Biochemist: A tryptophan on a target helix lies against the nanobody's CDR1, CDR2 and framework. The target is a bacterial YopX domain-containing protein, and numbering runs sequentially along each chain, without an antibody scheme.

Target: MTIRYFRRVEERINESAWLIEQKNTVTEYDEDADVGFIGGRIQFKDGSVFHFKEILIGEKRHYRFHYMDGENNLISRWDTAPHHKELKTFPYHVHLADAVKECESVTLIGILDKIETIVIDRLEDLS

Starting nanobody: QLQLVESGGGLVQAGGSMRLSCAASGTLDIKAMGWHRQAPGKQRELVARISRGYPYYDDSVKGRFTISRDNTKNTVYLQMNSLKVEDTAVYYCAALVLKEDGDNPLTFYWGQGTQVTVSS

Folding the sequences together gives this model.
Amino acid sequence: MTIRYFRRVEERINESAWLIEQKNTVTEYDEDADVGFIGGRIQFKDGSVFHFKEILIGEKRHYRFHYMDGENNLISRWDTAPHHKELKTFPYHVHLADAVKECESVTLIGILDKIETIVIDRLEDLS
Amino acid sequence: QLQLVESGGGLVQAGGSMRLSCAASGTLDIKAMGWHRQAPGKQRELVARISRGYPYYDDSVKGRFTISRDNTKNTVYLQMNSLKVEDTAVYYCAALVLKEDGDNPLTFYWGQGTQVTVSS
């Protein structure tokens, strides 16, 4: 399951290759501990950057997805960090530049879909 | 629902030209349209894609192929010039669609495929 998931993520990133300037991904799986890791960095042609990491421990997921513009200003962040326990969706939440919002759990592939839409629109505006 | 109607294709001599067309029918939000191709024994690969006006070309076709889009007709065109035997493949129209159902639904819709054969 974990190796198949890592393959799906890499395939999804390759679908965005037309918008990508540079990318790097790392995957690891410790079969004895049943712990998986996928992380990486994607720089898009509009100058924006997406940093991601996701840890799979059995059935549990811990992640941090961090999307920035070309000046390193935060656009969006999605993580499972415990510092926002007051939100209804703890540990799942989204960070916007001015606010933390409650959200349902997200998937890395779903976030890549959102980012692709943003990058497409930004390239139209820059061109 | 989205349907893609492909036209063009066929047999052409090396050095020749050919034009492919793909019209999308439906009311979905189309973010980009283009073509992928699959040569015998190879994986399907992106050839060209265009958003509302931002084109992308694979390096193997840059300078020879031109993609354009008529957004009022949701129709995309691929002009293929200076064709090579290596361009022989089935060409699939693809539309990248944003659905309104949540945070993340980009979906590809695919055409049936159009054979392009370049003879020496």
């Amino acid at each position: 399951m974990t190796i198949r998931y890592f393959r799906r993520v890499e395939e999804r990133i390759n679908e965005s290759a037309w918008l990508i300037e540079q990318k790097n991904t790392v995957t690891e799986y410790d079969e004895d501990a049943d712990v998986g890791f996928i992380g990486g960095r994607i720089q898009f042609k509009d100058g924006s950057v997406f940093h991601f990491k996701e840890i799979l421990i059995g059935e549990k997921r811990h992640y941090r997805f961090h999307y920035m513009d070309g000046e390193n200003n935060l656009i969006s962040r999605w993580d499972t960090a415990p510092h926002h326990k007051e939100l209804k969706t703890f540990p799942y939440h989204v960070h916007l530049a001015d606010a933390v919002k409650e959200c349902e759990s997200v998937t890395l592939i779903g976030i890549l879909d959102k980012i692709e839409t943003i990058v497409i629109d930004r390239l139209e505006d820059l061109s | 629902q989205l349907q893609l109607v492909e036209s063009g294709g066929g047999l052409v001599q090396a050095g020749g030209s050919m034009r492919l067309s793909c019209a999308a029918s439906g009311t979905l939000d189309i973010k980009a349209m283009g073509w992928h191709r699959q040569a015998p024994g190879k994986q399907r690969e992106l050839v060209a894609r265009i958003s509302r006006g931002y084109p992308y070309y694979d390096d193997s076709v840059k300078g020879r192929f031109t993609i354009s889009r008529d957004n009022t007709k949701n129709t995309v065109y691929l002009q293929m010039n200076s064709l090579k035997v290596e361009d022989t493949a089935v060409y699939y129209c693809a539309a990248l669609v944003l659905k309104e159902d949540g945070d993340n639904p980009l979906t590809f819709y695919w055409g049936q495929g159009t054979q392009v054969t370049v003879s020496s």

Structural biologist: Every structure and binding outcome here is a computational prediction, and none comes from an assay.

Biochemist: What do the nanobody swaps p.Tyr56Leu and p.Leu106Pro do?

Structural biologist: Tyr56 in CDR2 rests on that tryptophan, Trp18. Leu106 in CDR3 contacts target Asp113 and Glu116, with a backbone hydrogen bond to Asp113. The result is a large predicted loss, with no reliable pose. Proline lacks a backbone NH, which may matter, but either swap could be responsible.

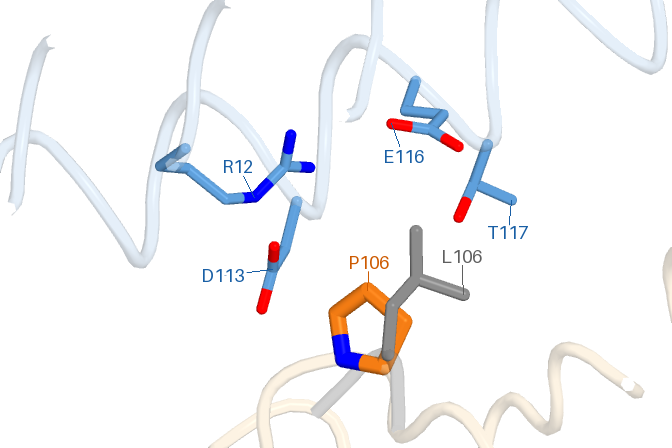
The p.Leu106Pro swap is overlaid on the earlier pose, old side chain gray, new orange, and target Arg12, Asp113, Glu116 and Thr117 blue. Only one of the repeated predictions is pictured each time, with dashes for its possible hydrogen bonds; the text counts only contacts that most of the models share.

Biochemist: And p.Arg52Ile with p.Asn104Tyr?

Structural biologist: Arg52 in CDR2 lies against target Glu124 and makes a backbone hydrogen bond to it, while Asn104 in CDR3 grazes target Gly110 and Asp113. This candidate is far less likely to bind, by the model. It cannot be placed confidently, so contacts offer no explanation.

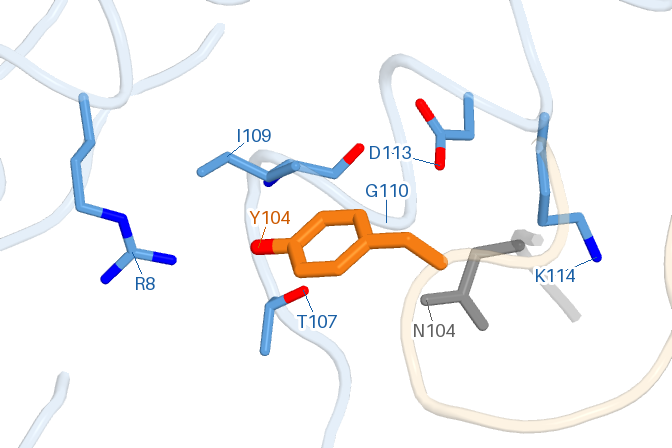
Here p.Asn104Tyr is overlaid on the earlier pose near target Thr107, Gly110 and Asp113.

Biochemist: What about p.Ser51Ala and p.Gly53Arg?

Structural biologist: Both CDR2 residues hydrogen-bond to target Glu124, Gly53 through its backbone. The pair brings a predicted gain and gives us a new working design. Ala51 nestles against Glu124, while Arg53 keeps the backbone bond and adds a salt bridge and a bond to the glutamate's backbone. Charge pairing plausibly helps, though neither swap is isolated.

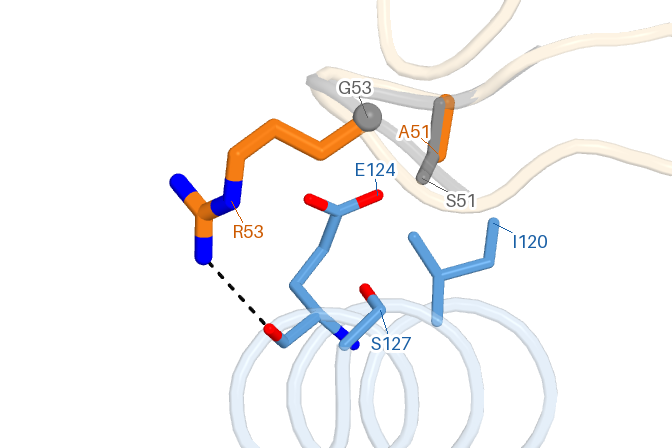
The swaps p.Ser51Ala and p.Gly53Arg appear with target Ile120, Glu124 and Ser127.

Biochemist: How do p.Tyr54His and p.Leu96Gln fare?

Structural biologist: Tyr54 in CDR2 leans on target Leu123 and bonds through its backbone to Glu124. Leu96 in CDR3 brushes target Trp18, Glu116 and Ile120. The candidate comes out far behind in the prediction, without a dependable pose. More polar side chains may suit this largely greasy patch poorly.

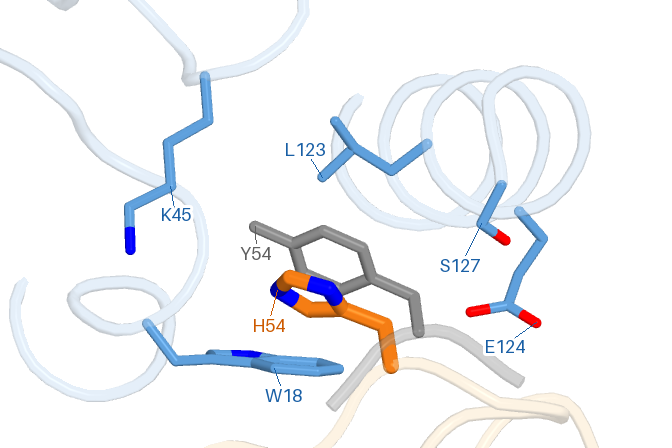
Target Trp18, Leu123 and Glu124 are drawn around p.Tyr54His.

Biochemist: What happens with p.Arg53Asn and p.Asn104Val?

Structural biologist: Arg53 has its salt bridge and hydrogen bonds to target Glu124, and Asn104 just reaches target Asp113. This version is predicted to bind more weakly. Val104 remains peripheral, whereas Asn53 keeps only its backbone bond, so the reduced hold on Glu124 is the likelier cause.

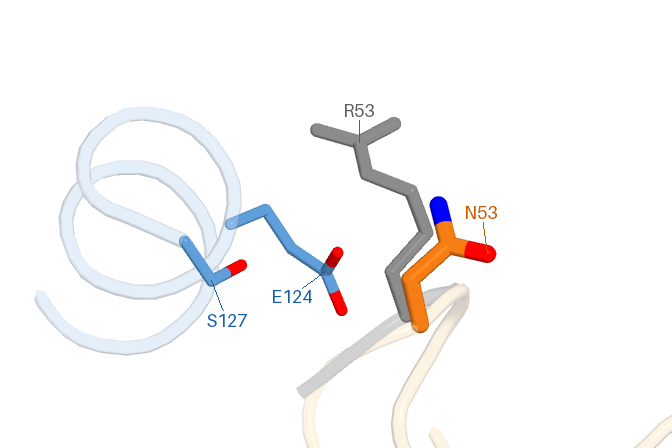
The swap p.Arg53Asn is shown beside target Glu124 and Ser127.

Biochemist: And p.Ala51Ile with p.Asp103Lys?

Structural biologist: Ala51 sits against target Glu124, and Asp103 in CDR3 skims target Gly110. The pair is predicted to destabilize the complex greatly. Ile51 reaches target Trp18, Ile120 and Leu123, while Lys103 finds no steady partner. The pose shifts: binder Lys31 gains contacts, but Arg52 and Arg53 lose their hydrogen bonds to Glu124, and binder Asp29 brings a like charge near it. That disruption probably outweighs the added packing.

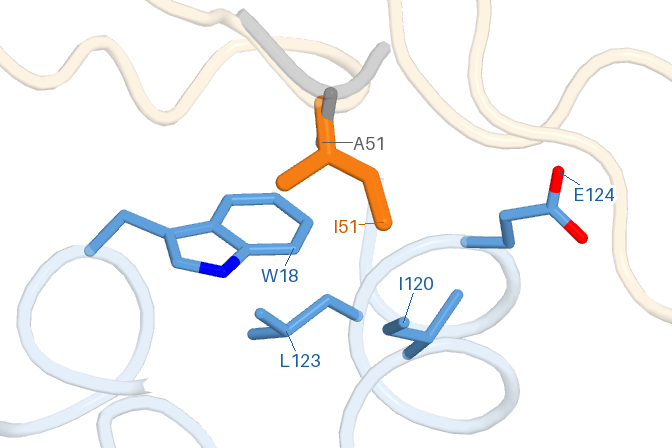
The swap p.Ala51Ile appears with target Trp18, Ile120, Leu123 and Glu124, the old binder overlaid on the new pose.

Biochemist: What of p.Tyr54Phe and p.Tyr56Met?

Structural biologist: Tyr54 meets target Leu123 and Glu124, and Tyr56 meets Trp18. There is a large predicted loss, and no convincing pose. The missing hydroxyl at 54 or the reshaped side chain at 56 could each contribute.

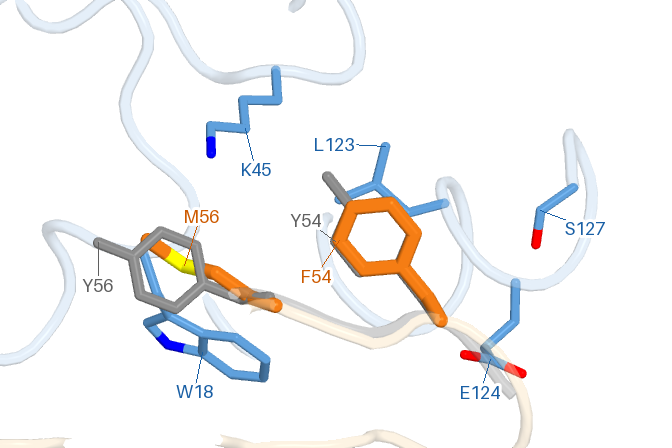
Target Trp18, Lys45, Leu123 and Glu124 accompany p.Tyr54Phe and p.Tyr56Met.

Biochemist: And p.Ala51Met with p.Tyr54Arg?

Structural biologist: Ala51 touches target Glu124, while Tyr54 contacts Leu123 and bonds to Glu124. The prediction is essentially unchanged, so the working design stays. Met51 spreads across target Trp18, Ile120, Leu123 and Glu124. Arg54 keeps Leu123 but drops the hydrogen bond, and binder Arg53 loses its bond to Glu124's backbone. Gains and losses may cancel, and position 51 apparently can accommodate a larger, flexible side chain.

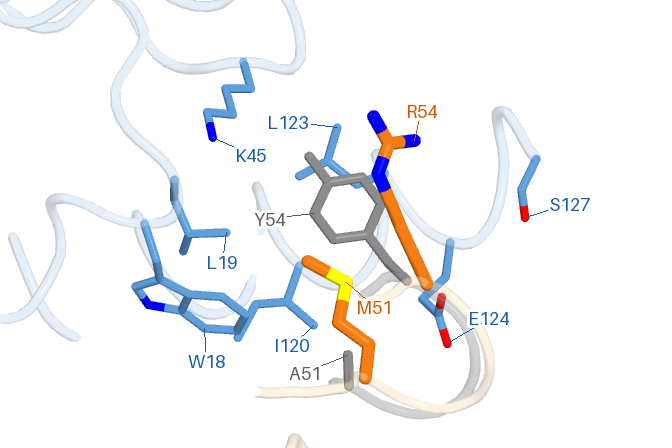
The swaps p.Ala51Met and p.Tyr54Arg are drawn with target Trp18, Ile120, Leu123 and Glu124.

Biochemist: How about p.Ala51Lys and p.Phe108Tyr?

Structural biologist: Ala51 adjoins target Glu124, and Phe108 in CDR3 rests against target Glu15. By the model, this candidate is much less likely to bind, and its placement is uncertain. Lysine may put a charge among hydrophobic residues, although the added hydroxyl at 108 could also be responsible.

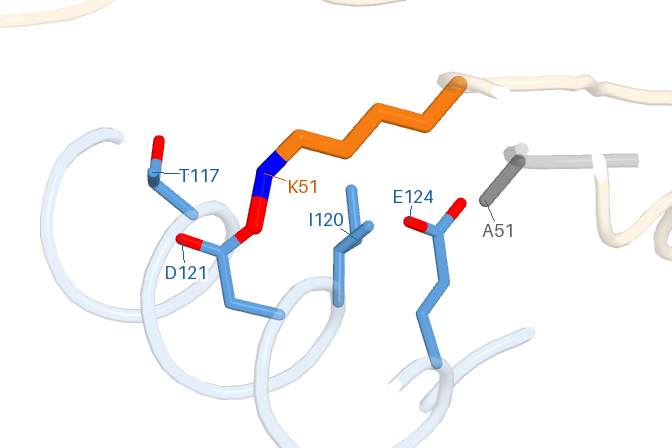
Target Thr117, Ile120, Asp121 and Glu124 are shown around p.Ala51Lys.

Biochemist: What do p.Arg49Trp and p.Tyr56Val do?

Structural biologist: Both original CDR2 residues lie against target Trp18. The candidate is predicted to bind more tightly and becomes the working design. Trp49 and Val56 keep that contact, and Val56 adds target Lys45. Binder Leu46 gains contact with target Ala17 and Trp18, and Tyr54 with target Ser127, though Leu106 leaves Glu116. An indole with a compact neighbour may fit around Trp18 better, but the credit belongs to the pair.

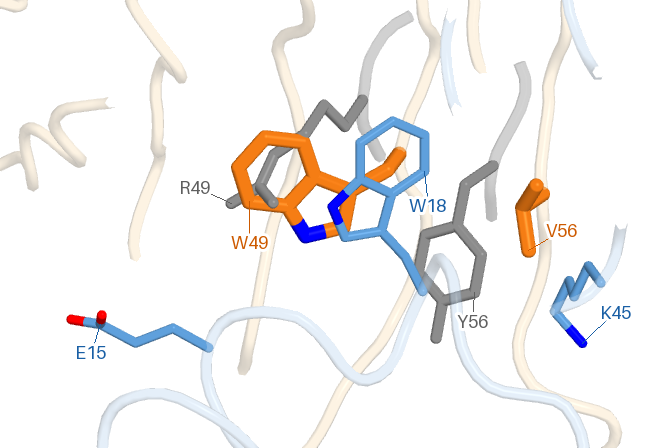
The swaps p.Arg49Trp and p.Tyr56Val appear beside target Glu15, Trp18 and Lys45.

Biochemist: And p.Trp49Arg with p.Asn104Tyr?

Structural biologist: Trp49 presses on target Trp18, while Asn104 lightly touches target Thr107, Ile109, Gly110 and Asp113. This falls far behind in the prediction, with no trustworthy pose. Perhaps Trp18 is poorly covered when neither 49 nor 56 is aromatic, though the swap at 104 clouds that reading.

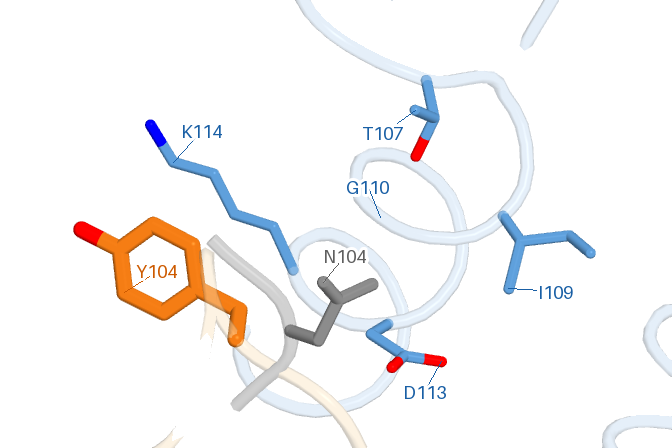
Target Thr107, Ile109, Gly110 and Asp113 are drawn with p.Asn104Tyr.

Biochemist: What about p.Gly102Pro with p.Asn104Tyr?

Structural biologist: Gly102 in CDR3 makes a backbone hydrogen bond to target Lys114, and Asn104 has those same glancing contacts. The pair is predicted to stabilize the complex and joins the working design. Pro102 only grazes Lys114, but Tyr104 hydrogen-bonds to target Thr107 and lies across Thr107, Ile109 and Gly110. Binder Leu106 also regains Glu116. Since Tyr104 featured in earlier losses, either its companion swaps caused those, or it needs support such as a proline-stiffened loop.

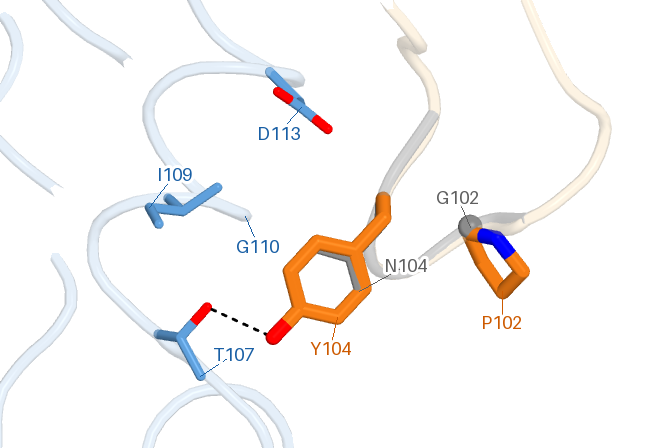
The swaps p.Gly102Pro and p.Asn104Tyr are shown with target Thr107, Ile109, Gly110 and Asp113.

Biochemist: How do p.Val56Trp and p.Leu106Ile fare?

Structural biologist: Val56 contacts target Trp18 and Lys45, while Leu106 touches Glu116 and bonds to Asp113. The predicted loss is large. Trp56 keeps only Trp18, and Ile106 adds target Thr117 but loses the backbone bond. Despite new contacts from binder Leu96 and Pro102, framework Trp110 lets go of target Glu15, and Ala51 of Trp18. Bulk at 56 or branching near the backbone at 106 may unsettle the fit.

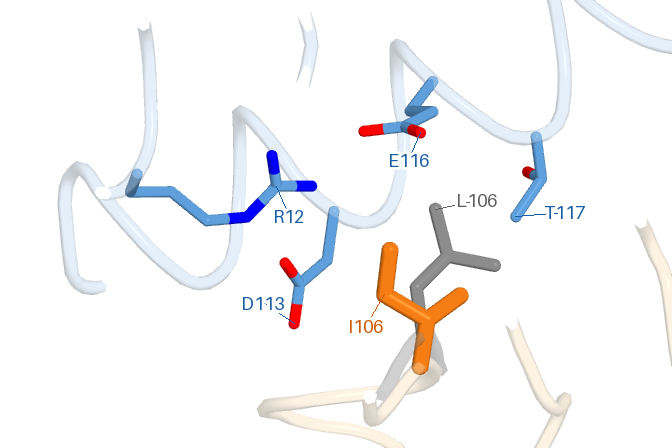
Target Arg12, Asp113, Glu116 and Thr117 surround p.Leu106Ile.

Biochemist: And p.Tyr104Val with p.Leu106Lys?

Structural biologist: Tyr104 covers target Thr107, Ile109 and Gly110, and Leu106 sits against Asp113 and Glu116. This candidate is predicted to bind far more weakly, and no clear pose emerges. Nearby acids might seem to welcome lysine, but losing the ring or the leucine's packing may cost more.

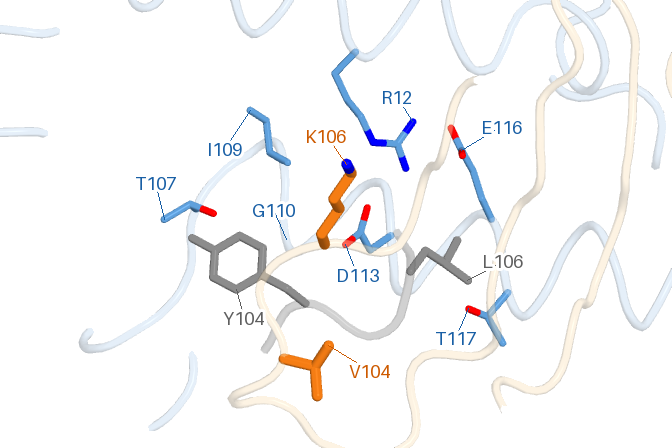
The swaps p.Tyr104Val and p.Leu106Lys are overlaid on the earlier pose near target Thr107, Ile109, Asp113 and Glu116.

Biochemist: What happens with p.Tyr104Phe and p.Phe108Ile?

Structural biologist: Tyr104 hydrogen-bonds to target Thr107, and Phe108 spans target Arg12 and Glu15. The candidate comes out behind in the prediction. Phe104 keeps the ring contacts without the bond, and Ile108 reaches only Glu15. Binder Trp110 loses its bond to Glu15, and Ala51 its contact with Trp18. Either the hydroxyl at 104 or the ring at 108 could account for the difference.

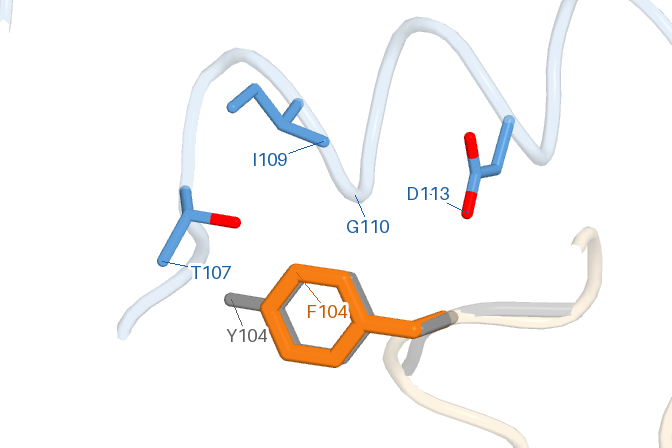
The swap p.Tyr104Phe appears with target Thr107, Ile109, Gly110 and Asp113.

Biochemist: And p.Arg53Asp with p.Tyr104Trp?

Structural biologist: Arg53 now makes just a backbone bond to target Glu124, while Tyr104 covers the Thr107 patch. The model makes binding much less likely and settles on no pose. Aspartate could repel Glu124, and tryptophan may not reproduce tyrosine's fit.

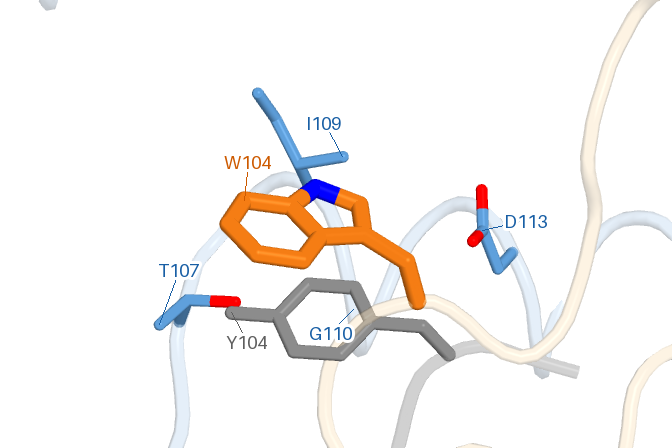
Target Thr107, Ile109, Gly110 and Asp113 are drawn around p.Tyr104Trp.

Biochemist: Which design ranks highest overall?

Structural biologist: The one carrying p.Arg49Trp, p.Ser51Ala, p.Gly53Arg, p.Tyr56Val, p.Gly102Pro and p.Asn104Tyr. It comes out far ahead of the start in the prediction, with a confidently modelled interface.

Its sequence: QLQLVESGGGLVQAGGSMRLSCAASGTLDIKAMGWHRQAPGKQRELVAWIARRYPVYDDSVKGRFTISRDNTKNTVYLQMNSLKVEDTAVYYCAALVLKEDPDYPLTFYWGQGTQVTVSS

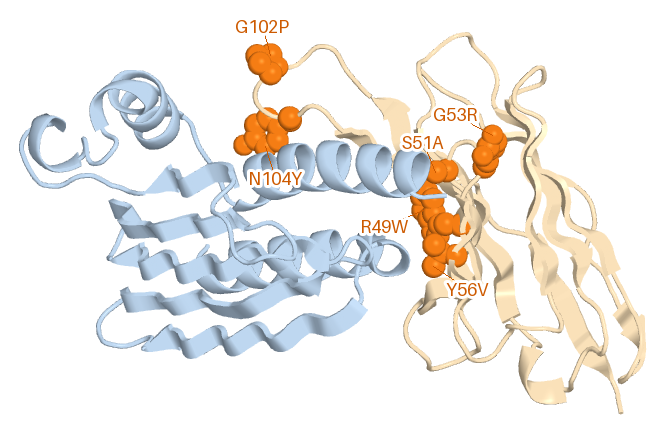
The whole complex shows the target in pale blue and the binder in pale orange, with side chains that differ from the start as orange spheres.

Biochemist: So what does this target want from a binder?

Structural biologist: Around target Trp18, the predictions favor hydrophobic cover from binder Ala32, Leu46, Ala51 and the Trp49–Val56 pairing. At target Glu124, they favor backbone hydrogen bonds from binder residues 52 to 54, with Tyr54 against Leu123 and arginines at 52 and 53. In this design Arg52 supplies that salt bridge, while binder Lys31 pairs with target Asp121.

In CDR3, they favor Tyr104, accompanied by Pro102, bonding to target Thr107, and Leu106 holding its backbone bond to Asp113. The binder's aromatic Phe108 and Trp110 cover target Glu15.

Because the swaps come in pairs, individual warnings are tentative. Still, the predictions argue against acid near Glu124, isoleucine or lysine at 51, replacing Leu106, and extra packing that costs the interface its backbone hydrogen bonds.